Biochemist: Which surface of the target does this nanobody cover? The target is a DRTGG domain-containing protein: MANPASSKSLTLADVRDLLEAEVLNGNDLSIKVETIGAADLLSDVLATSKPGTLLLTGLVSAQVIRTAIITDLCGVVFVRGKRPTEDIISLARESNIPVLATKLRMFEAAGRLYKAISEIQ

The starting nanobody is: QVQLQESGGGLVQAGGSLRLSCAVSGSISSIDRMGWYRQAPGKQREFVASIASSGRTSYRDSVKGRFTISRDNAKNTVYLQMNSLKPEDTAVYYCNAEGGVGGGEIRLYKYWGQGTQVTVSS

Folding the sequences together gives this model.
Amino acid sequence: MANPASSKSLTLADVRDLLEAEVLNGNDLSIKVETIGAADLLSDVLATSKPGTLLLTGLVSAQVIRTAIITDLCGVVFVRGKRPTEDIISLARESNIPVLATKLRMFEAAGRLYKAISEIQ
Amino acid sequence: QVQLQESGGGLVQAGGSLRLSCAVSGSISSIDRMGWYRQAPGKQREFVASIASSGRTSYRDSVKGRFTISRDNAKNTVYLQMNSLKPEDTAVYYCNAEGGVGGGEIRLYKYWGQGTQVTVSS
Repeated sequence: MANPASSKSLTLADVRDLLEAEVLNGNDLSIKVETIGAADLLSDVLATSKPGTLLLTGLVSAQVIRTAIITDLCGVVFVRGKRPTEDIISLARESNIPVLATKLRMFEAAGRLYKAISEIQ
Repeated sequence: QVQLQESGGGLVQAGGSLRLSCAVSGSISSIDRMGWYRQAPGKQREFVASIASSGRTSYRDSVKGRFTISRDNAKNTVYLQMNSLKPEDTAVYYCNAEGGVGGGEIRLYKYWGQGTQVTVSS
């Protein structure tokens, strides 16, 4: 039996739960995640991301938020217990970029999301 | 420089509708997102809706289903259709545009309109 709560795709609320994440900024967690990207190099995000991508990253920098705006990411998840500084959170709030943080390392975070997406299809 | 001009605000009874427009002028080669924010007296400015150059839209929870943001690229104009208006929607509505320059260090440019008053009476 399919999971009726996410019949088509994951939401940011699903991601929060799957990754045991803290929400650091987010007005609307019902936003659907189109794809998942995992990168610590912003040049890769700029070159390959599609609109609606959720980015998993260990890079703590305001440049991550600026990249999210330019490439139209649906949100950013900081992994490995990395916590963005207050200025990064403020920038995300000003531009309405959802931000989550998880203690999970990149491989496990990406793996949980990948498994969850595979089970929906 | 980029200039934003809002129009369409006014007084309306609860349950009514208004359509806000935001015309963009000036010379900016890329605008990555446009949107609407609002500020009621004594409150902080809050996000209402946005539309990315990709066409993706986002809404504040309290306006989802009632407000629709859209864009006319030929006119460089963004619209906010506001239906089923409530007294708590009363605020000054600001148009916002954001654009960035990629490459090495990313820089963001933010532009704001002067605002248009929306008043919803009961």

Structural biologist: It covers a helical patch and the neighbouring loops. The target offers hydrophobic side chains at L46, I69 and I70, acidic ones at D28, D72 and E94, and polar ones at S95 and N96. Numbering runs sequentially along each chain, without an antibody scheme. All structures and outcomes here are computed predictions, judged at the interface, rather than measurements.

Biochemist: What happens when the binder takes E98Q, G100S and I106L in CDR3?

Structural biologist: That mutant ranks far lower than the start. Q98 keeps the hydrogen bond to target S95, and S100, like the glycine, only grazes target I70. L106 loses isoleucine's packing against target L46 and T67 and its backbone hydrogen bond to Q63. Leucine's different branching may fit less well, though the mutations aren't separated.

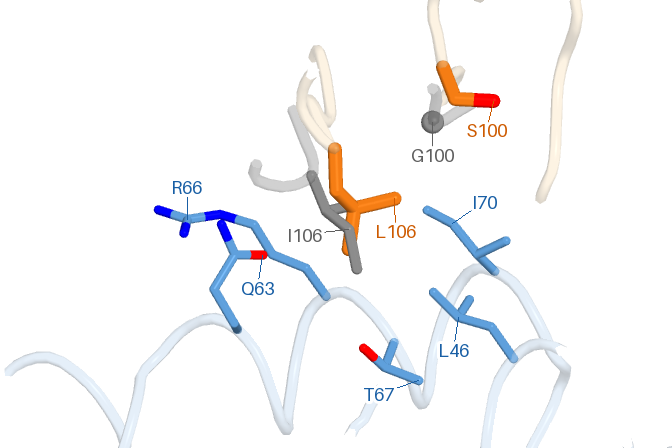
Binder I106L and G100S near target L46, Q63, T67 and I70, with old side chains gray, new ones orange and target residues blue. In every panel, a dashed line is a polar contact in that particular model; the description keeps to bonds found in a majority of the models.

Biochemist: And I106L with R107E and K110S?

Structural biologist: It also ranks far lower, with no reliable placement on the target. Binder R107 has no steady contact to lose, but K110 normally forms a salt bridge with target E94, which serine cannot replace. That loss may compound the change at 106.

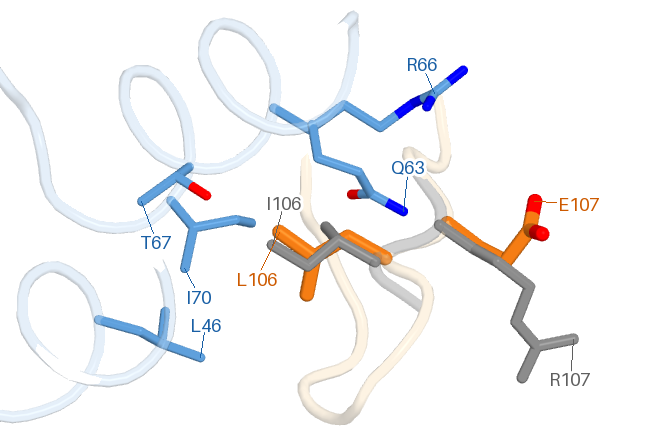
Binder I106L and R107E beside target L46, Q63, R66 and I70.

Biochemist: What about R56V and V101I?

Structural biologist: The pair ranks much lower, and its pose is uncertain. In the start, CDR2's R56 lies against target P51 and G52 and pairs with D72, while V101 just brushes target I70. Losing arginine's reach and charge seems the likelier cause.

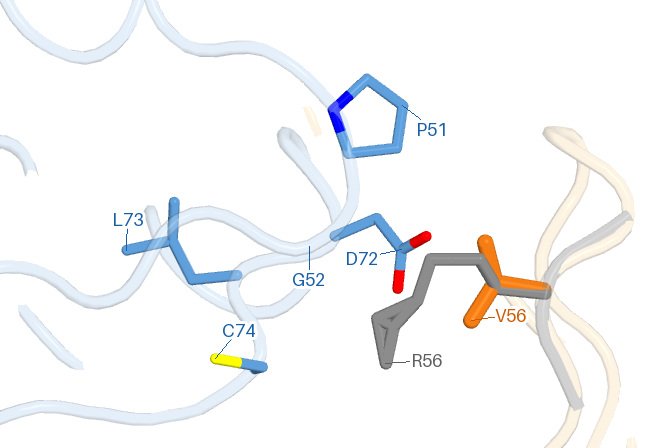
Binder R56V, overlaid on the earlier pose, near target P51, G52 and D72.

Biochemist: How does E98L do alone?

Structural biologist: It ranks about level with the start, which remains the working design. Leucine trades the hydrogen bond to target S95 for packing against I69 and S95. Elsewhere, binder R33 gains a salt bridge to target D72, while binder K110 loses its bond to target S95. Position 98 apparently doesn't need a charge.

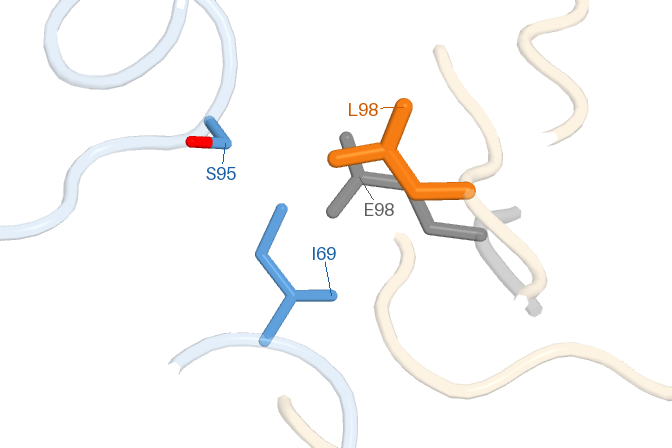
Binder E98L with target I69 and S95.

Biochemist: Suppose we take R56S with G103E?

Structural biologist: The ranking is far lower, and no dependable pose emerges. Serine cannot supply arginine's salt bridge to target D72. Binder G103 has no steady contact, but glutamate there could restrict the loop, so either mutation may contribute.

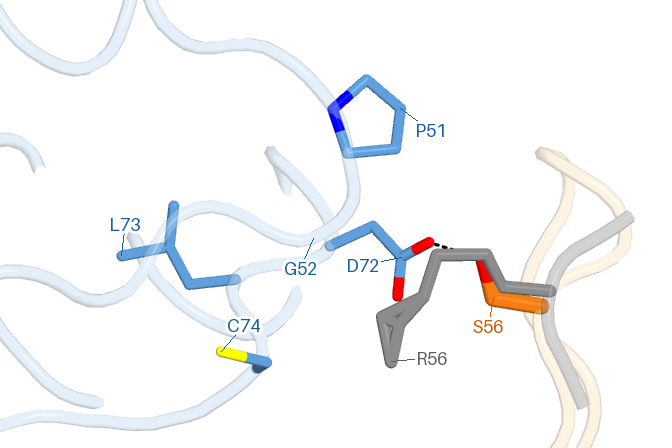
Binder R56S near target P51, G52 and D72.

Biochemist: And R33Y, E98V and I106Y together?

Structural biologist: They rank far lower, with the binder's position unresolved. The replaced R33 and E98 both hydrogen-bond to target S95, and I106 nestles among target L46, R66 and I70. Tyrosine might crowd that patch, but there are no trustworthy new contacts to check.

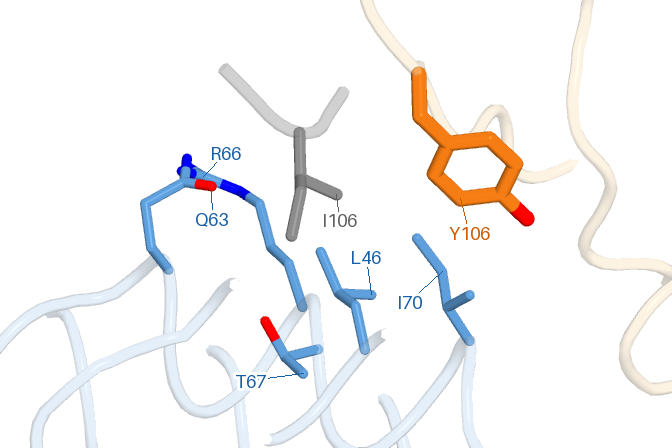
Binder I106Y, overlaid on the earlier pose, among target L46, R66 and I70.

Biochemist: What do S58D, L108K and K110R give?

Structural biologist: A much lower rank, again without a credible pose. Binder L108 rests on target R66 and I69, so lysine would bring a positive charge beside an arginine and a hydrophobic side chain. That is a plausible cost, although the mutant also alters the salt bridge partner of target E94 and a faint contact with target I31 and N96.

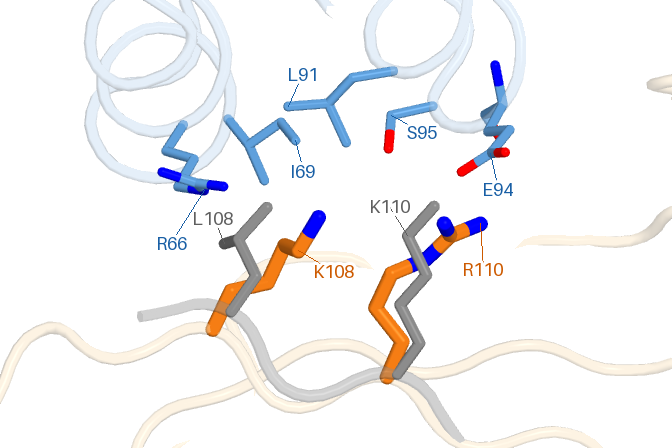
Binder L108K and K110R, overlaid on the earlier pose, near target R66, I69 and E94.

Biochemist: How about E105D with K110F?

Structural biologist: This one ranks far lower too, and cannot be placed with confidence. Binder E105 hardly reaches target Q63, whereas K110 bonds to target E94 and S95. Phenylalanine can make neither polar interaction, which probably matters more.

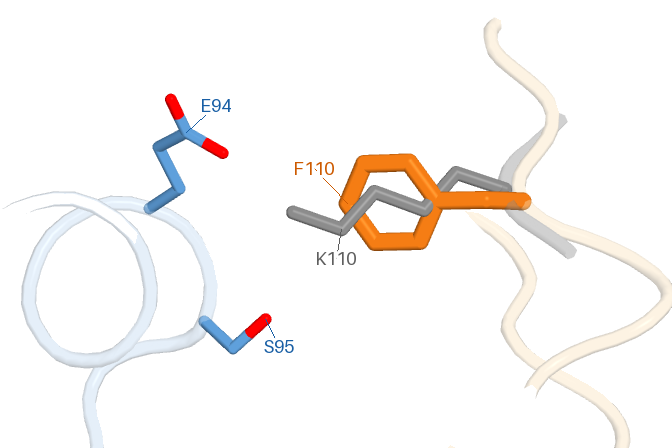
Binder K110F, overlaid on the earlier pose, beside target E94 and S95.

Biochemist: And D32N with G102L?

Structural biologist: That mutant ranks higher and becomes the working design. In CDR1, N32 keeps aspartate's packing against target I70 and adds a hydrogen bond to its backbone. In CDR3, L102 packs against the same isoleucine, which glycine only skimmed. Together they appear to outweigh what binder I106 gives up at target Q63, T67 and I70.

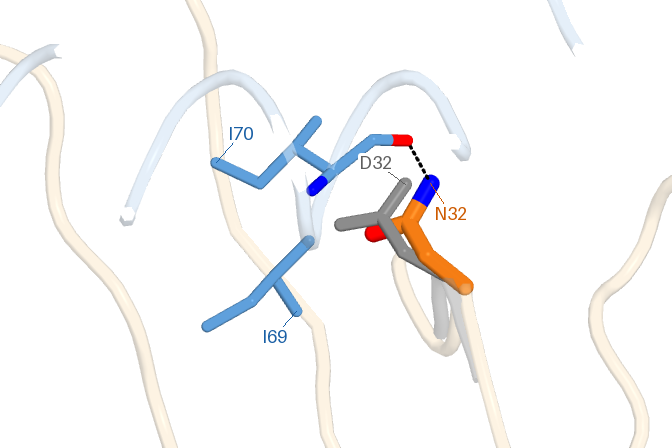
Binder D32N with target I69 and I70.

Biochemist: On that background, what do R33K, A52S and E98L do?

Structural biologist: They rank higher, and all three join the working design. Where R33 bonds to the backbone of target S95, K33 reaches the backbones of both S95 and N96. S52 turns alanine's simple contact with target D72 into a hydrogen bond. L98 keeps the packing against target I69 and S95 but drops glutamate's hydrogen bond. Since E98L alone is neutral in the start, the new polar contacts may explain the gain.

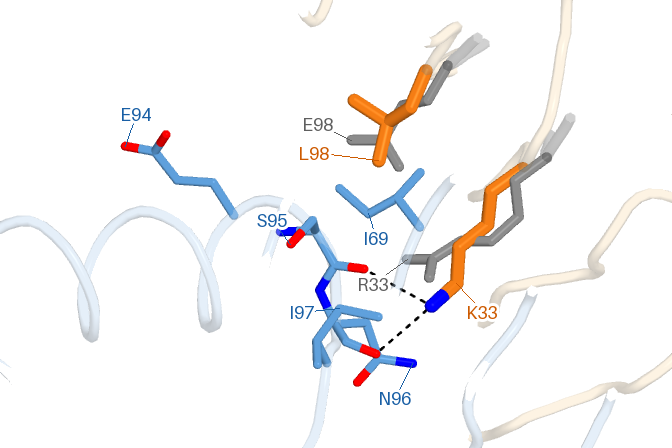
Binder R33K and E98L near target I69, S95 and N96.

Biochemist: What does V101I do by itself?

Structural biologist: The rank is essentially unchanged, so valine stays. Either side chain only grazes target I70. That supports the suspicion that R56V is the costly half of the earlier pair.

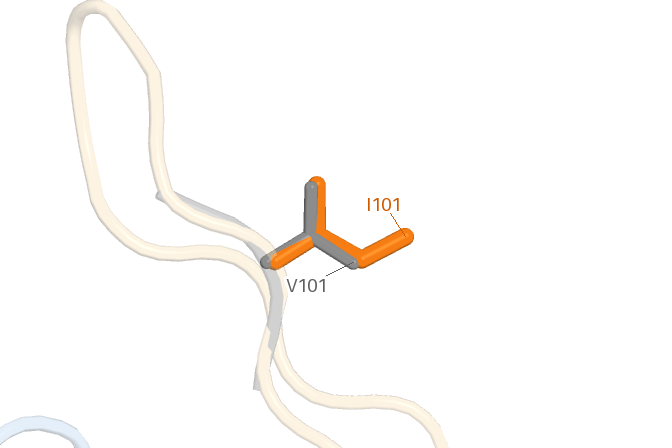
Binder V101I, with no target residue close enough to draw.

Biochemist: And N32M with S54R?

Structural biologist: The combination ranks far lower. M32 still touches target I70 but loses I69. R54 lies against target P51 and D72, yet forfeits serine's hydrogen bond to D72 without forming a salt bridge. Compact polar side chains may suit these sites better, and a nearby opposite charge doesn't guarantee pairing.

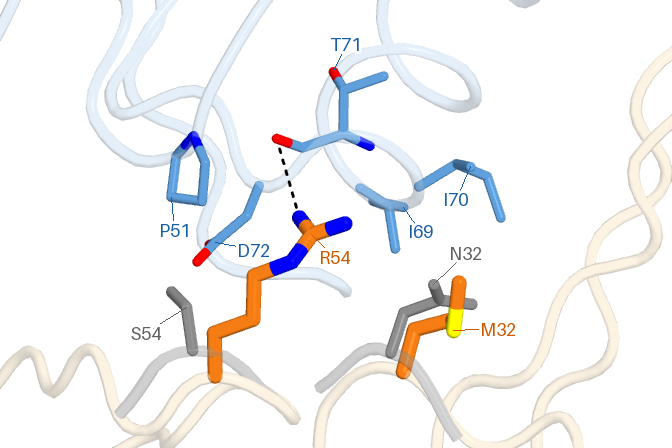
Binder S54R and N32M near target P51, I69, I70 and D72.

Biochemist: What comes of Y59N, I106H and K110H?

Structural biologist: That mutant ranks lower. Position 59 keeps its bond to target D28, made through the binder's backbone. H106 exchanges packing against target L46, R66, T67 and I70 for a backbone hydrogen bond to R66. H110 hydrogen-bonds to target E94 in place of the salt bridge. Lost hydrophobic cover and lost charge pairing could both count.

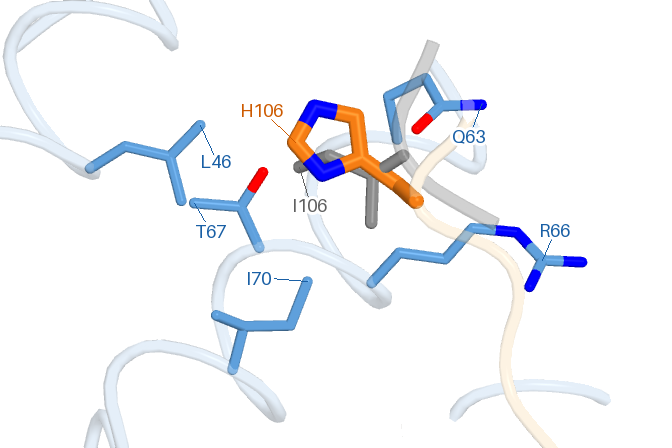
Binder I106H among target L46, R66, T67 and I70.

Biochemist: How does L98F fare?

Structural biologist: It ranks higher and is carried into the working design. Phenylalanine retains leucine's contacts with target I69 and S95 and extends to E94. In the binder's framework, Y37 gains a hydrogen bond to the backbone of target R93, and R45 a salt bridge to target E94, although binder I106 loses some packing. This mutation earns the credit alone, perhaps because the broad ring fills the space more fully.

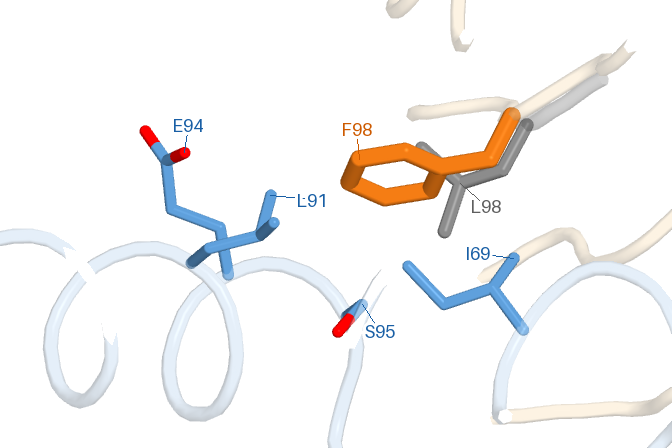
Binder L98F near target I69, L91, E94 and S95.

Biochemist: And F98R with L102R?

Structural biologist: Those rank much lower. R98 bonds to the backbone of target E94 but leaves I69, and binder Y37 loses contacts with target R93, E94 and N96. R102 touches target L46 and I70 just as leucine does, but presumably pays for holding a charge against hydrophobic side chains.

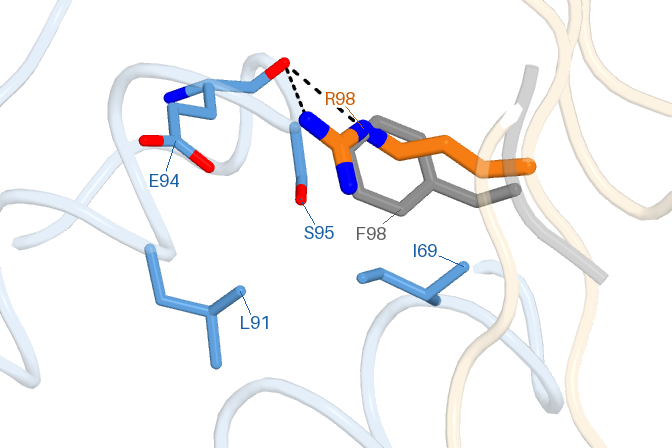
Binder F98R near target I69, L91, E94 and S95.

Biochemist: What about K33M, S52K and S54V?

Structural biologist: The mutant ranks lower than the working design. M33 packs against target I69 and S95 but lacks lysine's hydrogen bonds to the target backbone. V54 loses serine's bond to target D72 and its contact with P51. K52 replaces a hydrogen bond to target D72 with a salt bridge, apparently too little compensation.

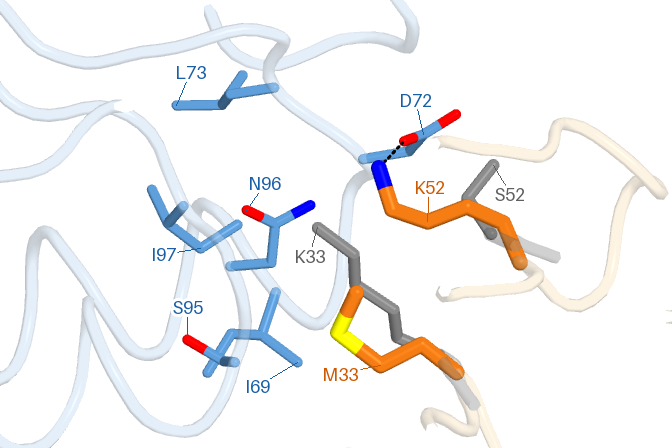
Binder K33M and S52K near target I69, D72, S95 and N96.

Biochemist: Which design comes out best overall?

Structural biologist: The one carrying D32N, R33K, A52S, E98F and G102L. It ranks far higher than the start, with a confidently predicted interface. Its sequence is: QVQLQESGGGLVQAGGSLRLSCAVSGSISSINKMGWYRQAPGKQREFVASISSSGRTSYRDSVKGRFTISRDNAKNTVYLQMNSLKPEDTAVYYCNAFGGVLGGEIRLYKYWGQGTQVTVSS

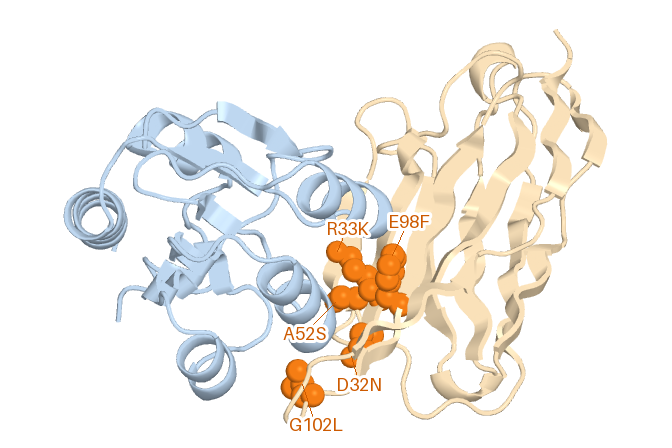
The final complex, with the target pale blue, the binder pale orange and side chains that differ from the start as orange spheres.

Biochemist: So what does this target want from a binder?

Structural biologist: The predictions favor hydrophobic CDR3 side chains over the target's helices: F98 on target I69, E94 and S95, L102 on target L46 and I70, and I106 and L108 around target R66. The aromatic ring at 98 has the most direct support, since the other gains come in combinations.

Around that patch, they favor well-placed polar groups. Binder N32 and K33 bond to the target's backbone, binder S52, S54 and R56 surround target D72, and binder R45 and K110 pair with target E94. The framework also contributes Y37, along target R93 to N96, and K64, opposite target D28.

Lower-ranking mutants suggest avoiding positive charges at binder positions 98, 102 and 108, larger replacements for the serines at 52 and 54, and the loss of R56, I106 or K110. Each of those warnings rests on mutations made together, so none is established for a single position.